Biochemist: The target is a bacterial DNA alkylation repair protein.

Target sequence: MAKEWIDSDEEMIAVTGWSAYANYLSITPNEELDIDEIRSLLNRVKDHVHEERNRVRYVMNSFVISVGSYVPELTEEAKLVAESIGKVHVDVGNTACKVPLATTYIKKVEDKDRVGVKRKTCIC

Starting binder: HNYEGWTFDELKEKGKELRKTRDKEEIKEFIKFLLKVLRKVYESGDSEYFFAYVDMISKLVILL

This is the structural model for those sequences.
């Protein structure tokens, strides 16, 4: 479901697909994850994020952070992608939304020795 | 269920409830409604509520 939404030509659906996949990573045991699919999506972000539709850029950046934070097998690859894409620019209008720097957020998780630590639920 | 007229805060609390109960049919109904609201917010150009609704939907859809 999330993968099909990621491929949508409708911006609002694609955004929701990327966001859903990132949340899926945060609660799903690593042995259940499709590592090849996740790596493919990381490379898609690396290659295309700065050419994507505005709101898709926001959630693609969050996906990189999620992979680096929750998928230990891919954390180093996610860090390389985070360095490659740098600061992701998103026009958030006159809002309090902030676009995090992916390198910084993955490093915070590593510094706390919490890479791969899953959330019990997505309640928050 | 009829969610018409519910405030954002009421919808948020319902989402939290459904993530605990995990009734898949109720979640599907709620997501259908939230997608309708998301489209209206998207068309309005409101970025703050847009991402807030995306977040709500995203946390529910993974339970299906």
């Amino acid at each position: 479901m999330a993968k099909e939404w990621i491929d949508s030509d409708e911006e609002m659906i694609a955004v929701t697909g990327w966001s859903a996949y990132a949340n899926y990573l945060s609660i799903t045991p690593n042995e259940e994850l499709d590592i090849d699919e996740i790596r493919s999506l990381l490379n898609r972000v690396k290659d295309h994020v700065h050419e994507e539709r505005n709101r898709v850029r926001y959630v693609m950046n969050s996906f990189v952070i999620s992979v680096g934070s929750y998928v230990p097998e891919l954390t180093e690859e996610a860090k390389l992608v985070a360095e490659s894409i740098g600061k992701v620019h998103v026009d958030v209008g006159n809002t309090a939304c902030k676009v995090p720097l992916a390198t910084t957020y993955i490093k915070k998780v590593e510094d706390k020795d919490r890479v791969g630590v899953k959330r019990k639920t997505c309640i928050c | 269920h009829n969610y018409e007229g519910w405030t954002f805060d009421e919808l948020k609390e319902k989402g939290k409830e459904l993530r605990k109960t995990r009734d898949k049919e109720e979640i599907k109904e709620f997501i259908k409604f939230l997608l309708k609201v998301l489209r209206k917010v998207y068309e309005s150009g409101d970025s703050e509520y847009f991402f807030a609704y995306v977040d709500m939907i995203s946390k529910l859809v993974i339970l299906l």

All structures and effects of sequence changes here are inferred from computer predictions, not measured.

The first round makes the binder replacements Y42->D, V54->I and K59->R. What happens?

Structural biologist: Predicted affinity is much lower, so the starting design remains the baseline. D42 forms a salt bridge with target R55, but gives up the tyrosine's hydrogen bond to target E11 and its packing against E11 and M12. I54 reaches target T16, and R59 hydrogen-bonds to the target's C122 backbone while staying near the like-charged R119. Losing the ring may be the main cost, though the replacements can't be separated.

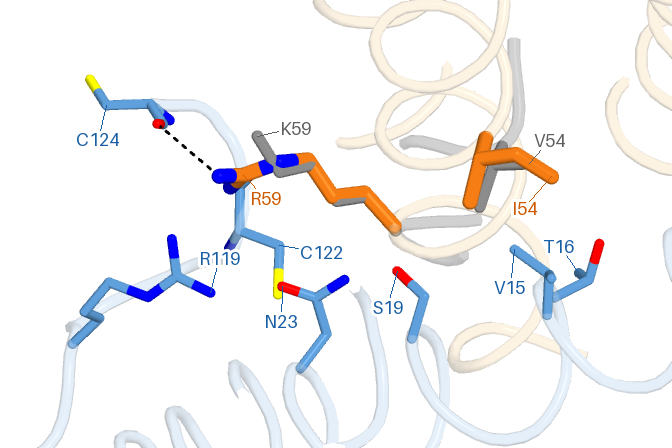
Binder K59->R and V54->I near target V15, T16, R119 and C122, with old side chains gray, new ones orange and target residues blue. Here and below, any dashes link polar atoms that lie close in one sampled model; the text counts only contacts that most of the models share.

Biochemist: What about F50->Y, in the binder's third helix?

Structural biologist: The modelled interface deteriorates sharply. F50 nestles against target M12, V15 and R55. Tyrosine loses V15, and binder Y42 loses its packing with E11 and M12. The added hydroxyl probably fits poorly in this largely greasy spot.

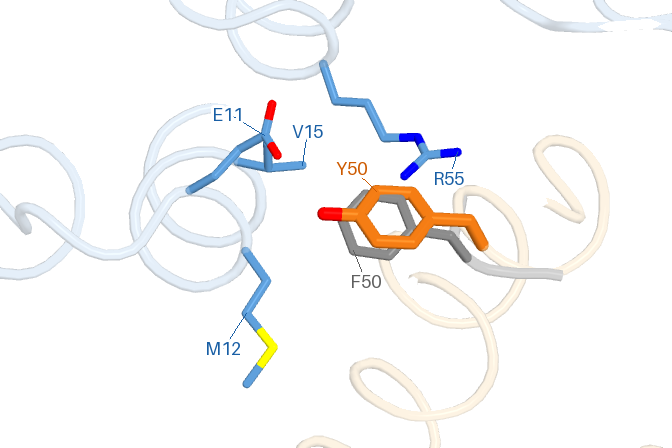
Binder F50->Y with target M12, V15 and R55.

Biochemist: And L35->F, Y42->P and L64->I together?

Structural biologist: That is expected to be a weaker binder. F35 fills in against target W5, M12, I13 and T16, while I64 makes no lasting contact. Proline hydrogen-bonds to target R55 through its backbone, but lacks the tyrosine's contacts and may distort the second helix, plausibly outweighing the new packing.

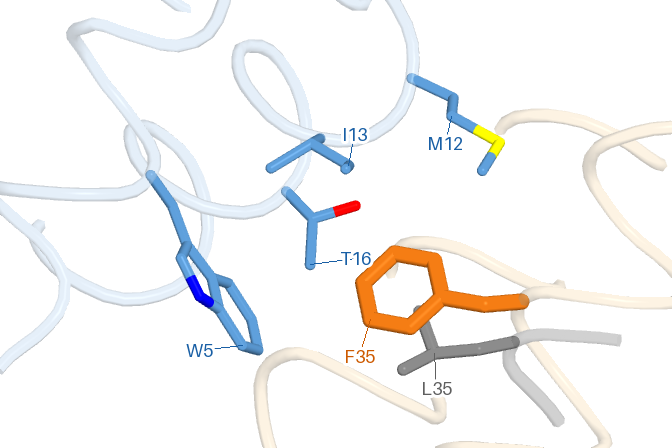
Binder L35->F with target W5, M12, I13 and T16.

Biochemist: How does R39->F fare, in that second helix?

Structural biologist: Predicted affinity falls steeply. Both side chains lie against target M12, but only arginine forms a salt bridge with target E10, so that charge pair appears important.

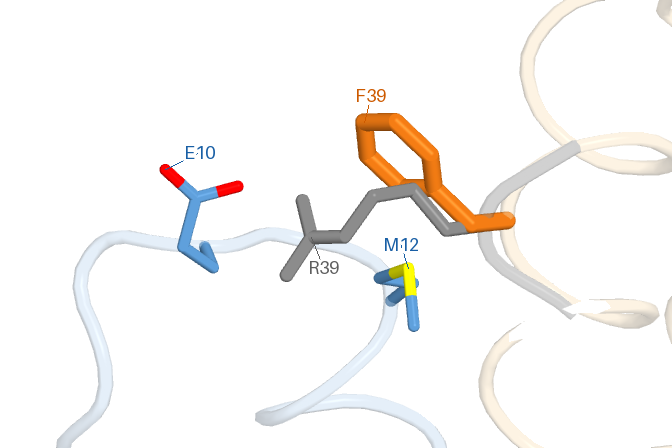
Binder R39->F with target E10 and M12.

Biochemist: What does L64->I do alone?

Structural biologist: The modelled interface is essentially unchanged, and the baseline stands. At the binder's tail, isoleucine rests against target M1, which leucine only grazes. Contact between these chain ends seems to matter little.

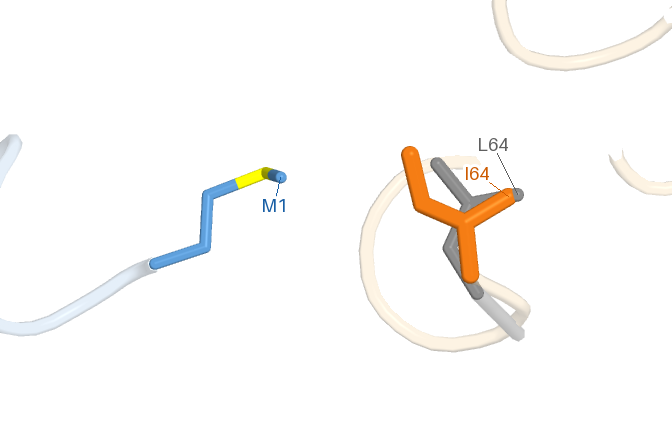
Binder L64->I with target M1.

Biochemist: Next come R19->E, L38->F and F50->N.

Structural biologist: Together they give a much lower predicted affinity. In the first helix, R19 touches target I123 and hydrogen-bonds to its backbone; E19 does likewise and adds T121 and the C122 backbone. F38 still meets target M12. But the small, polar N50 abandons target M12 and V15, making it my main suspect, although this round can't isolate it.

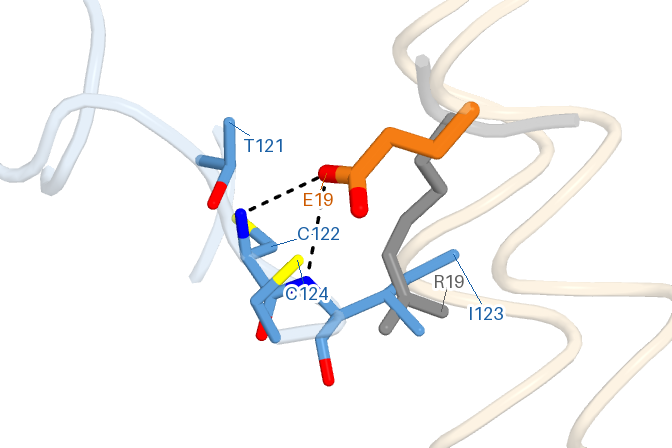
Binder R19->E with target T121, C122 and I123.

Biochemist: And R19->Q by itself?

Structural biologist: The modelled interface improves, and this becomes the baseline. Glutamine sits against target T121 and I123 and hydrogen-bonds to the backbone of both C122 and I123. Nearby, binder K16 gains contact with target C124, and binder S58 trades a hydrogen bond to the target's A20 backbone for one to N23. A shorter polar side chain seems to suit the exposed backbone of the target's tail. Glutamate makes similar contacts, so its companions may explain the previous result.

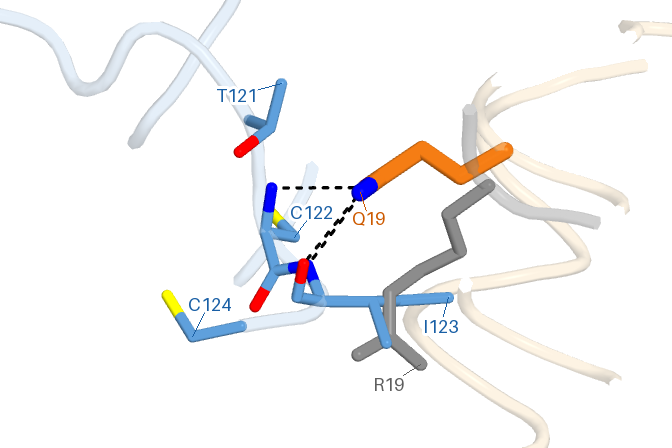
Binder R19->Q with target T121, C122 and I123.

Biochemist: What follows from S47->D, in the third helix?

Structural biologist: It is expected to be a stronger binder, so D47 joins Q19 in the baseline. Serine leans against target V92, whereas aspartate forms a salt bridge with target R55. Binder Y42, F50 and F51 already flank that arginine, and a complementary charge probably helps secure it.

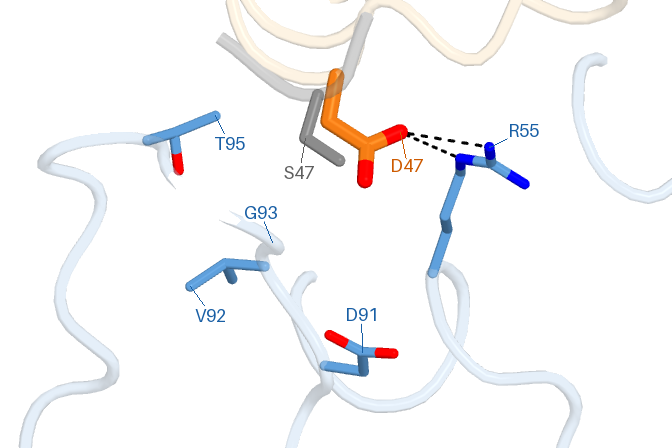
Binder S47->D with target R55 and V92.

Biochemist: Now Q19->R, I57->L and K59->R?

Structural biologist: Predicted affinity is lower. R19 loses the glutamine's backbone hydrogen bonds and only brushes target C122. L57 withdraws from target W5 and T16. R59 gives up the lysine's contacts with target N23 and the tail, yet stays near the positive R119. Each loses something, so the blame can't be assigned.

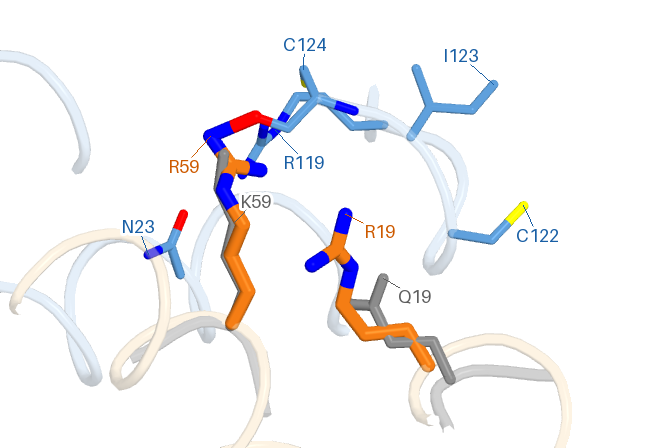
Binder K59->R and Q19->R with target N23, R119, C122 and I123.

Biochemist: What about Q19->M?

Structural biologist: The modelled interface deteriorates. Methionine is similar in size and still touches target I123, but the hydrogen bonds to the tail's backbone disappear. That suggests glutamine's amide matters beyond the space it fills.

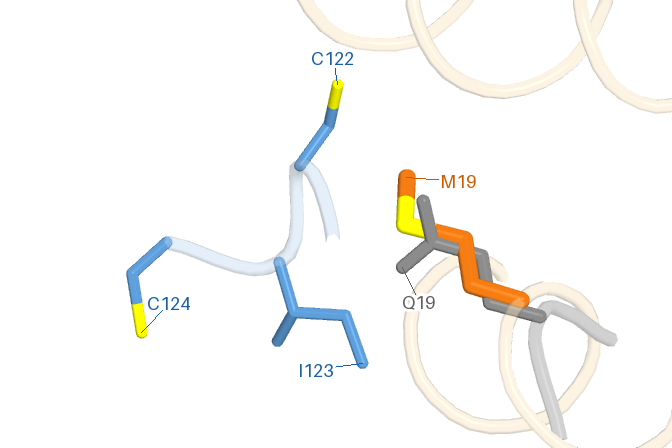
Binder Q19->M with target C122, I123 and C124.

Biochemist: And R39->Y?

Structural biologist: This is expected to be a far weaker binder. Like phenylalanine, tyrosine keeps the contact with target M12 and loses the salt bridge to E10. Its hydroxyl apparently can't stand in for a positive charge.

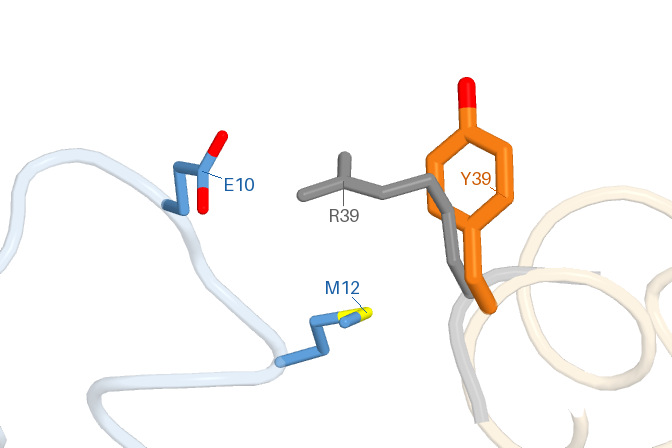
Binder R39->Y with target E10 and M12.

Biochemist: How do K12->Y, E48->A and F51->Y do together?

Structural biologist: Predicted affinity is higher, and all three enter the baseline. Binder K12 hardly reaches target C124, whereas Y12 hydrogen-bonds to its backbone and lies against I123. A48 settles against target T95, which the glutamate only skims in the preceding baseline. Y51 keeps the phenylalanine's contacts with target R55 and Y58. The extra hold on the tail is an appealing explanation, but no replacement can take the credit alone.

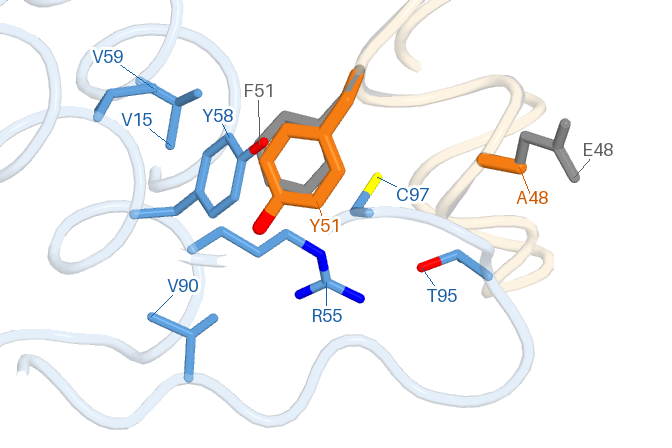
Binder F51->Y and E48->A with target R55, Y58 and T95.

Biochemist: Then A48->Y, Y51->W and V61->P?

Structural biologist: The result is expected to be a weaker binder. W51 adds contacts with target V15 and V59, and P61 adds target M1 while keeping W5. However, Y48 mostly loses target T95, and binder Y12, K16 and Q19 each shed some packing against the tail. Bulkier rings or a proline in the third helix might shift how the binder sits.

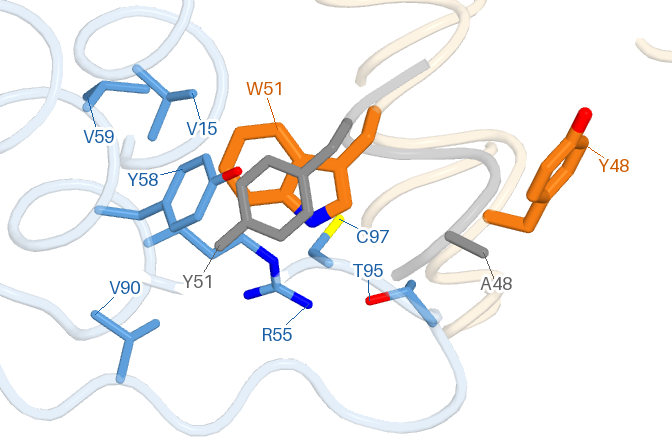
Binder Y51->W and A48->Y with target V15, R55, Y58, V59 and T95.

Biochemist: What does L38->Y bring, in the second helix?

Structural biologist: A large deterioration in the modelled interface. Tyrosine keeps leucine's contact with target M12 and even adds hydrogen bonds to the M12 backbone and T16. Elsewhere, binder A48 loses target T95 and binder I62 loses C122. The ring may be too bulky here, which would also fit the earlier round containing F38.

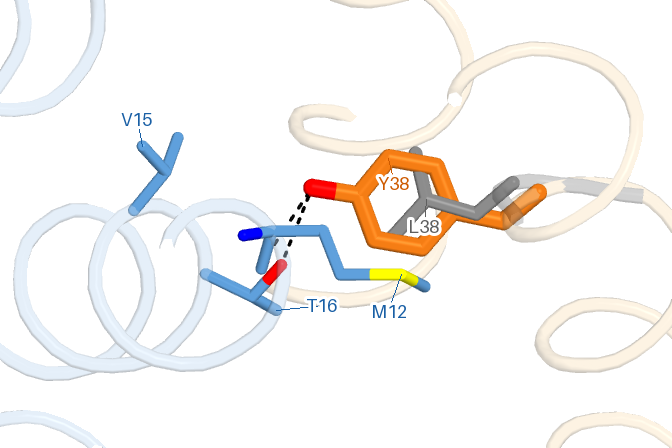
Binder L38->Y with target M12, V15 and T16.

Biochemist: And Q19->L?

Structural biologist: Predicted affinity drops. Leucine retains target I123 but loses T121 and the backbone hydrogen bonds, while binder Y12 also lets go of the tail. As with methionine, a nonpolar side chain seems unable to hold this stretch in place.

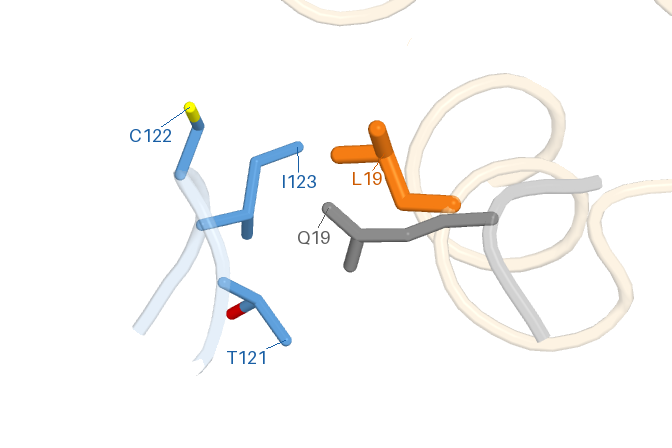
Binder Q19->L with target T121, C122 and I123.

Biochemist: What happens with I57->M, in the third helix?

Structural biologist: The modelled interface deteriorates greatly. Both residues touch target T16, so the contacts don't explain the result. Isoleucine's particular shape may matter, but that is a guess.

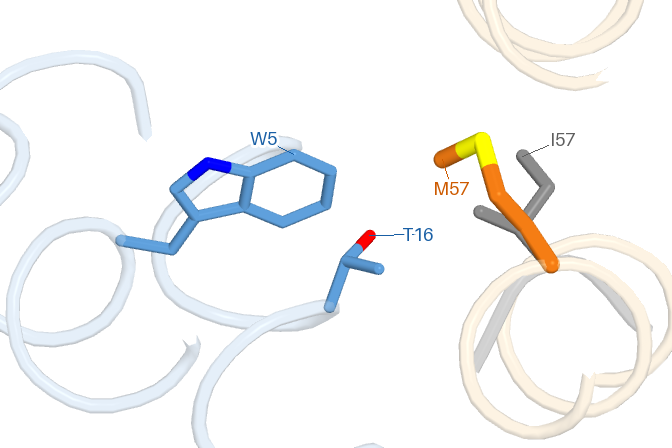
Binder I57->M with target W5 and T16.

Biochemist: Which design comes out best overall?

Structural biologist: The one carrying K12->Y, R19->Q, S47->D, E48->A and F51->Y. Its interface is predicted with confidence, and it is expected to be a much stronger binder than the starting design.

Final binder: HNYEGWTFDELYEKGKELQKTRDKEEIKEFIKFLLKVLRKVYESGDDAYFYAYVDMISKLVILL

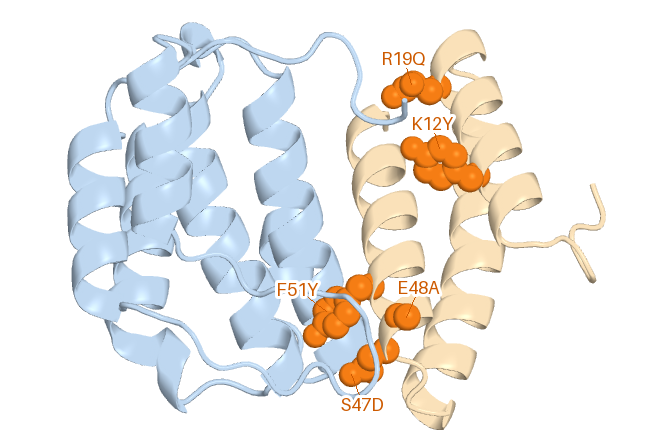
The final complex, with the target pale blue, the binder pale orange and side chains that differ from the start as orange spheres.

Biochemist: So what does this target want from a binder?

Structural biologist: The predictions favor closely fitted hydrophobic side chains over target M12, V15 and T16, supplied by binder L38, F50, V54 and I57. Binder S58 hydrogen-bonds to target S19 and N23, and I62 covers target A20, Y24 and I27, though neither is varied here.

They also favor complementary charges, with binder R39 facing target E10 and D47 facing target R55. The rings of binder Y42, F50 and Y51 flank R55, and Y42 also hydrogen-bonds to target E11. At the target's tail, they favor hydrogen bonds to the backbone, from binder Q19 and probably Y12. A small residue at binder position 48 fits beside target T95, although its benefit isn't isolated.

The replacements to avoid, going by these predictions, are aromatics at binder positions 38 and 39, polar groups at 50, methionine at 57, and arginine or nonpolar residues at 19. Removing Y42 or putting proline into a helix also looks risky, on evidence from combined replacements only. Added contacts don't reliably raise predicted affinity when existing ones are lost in exchange.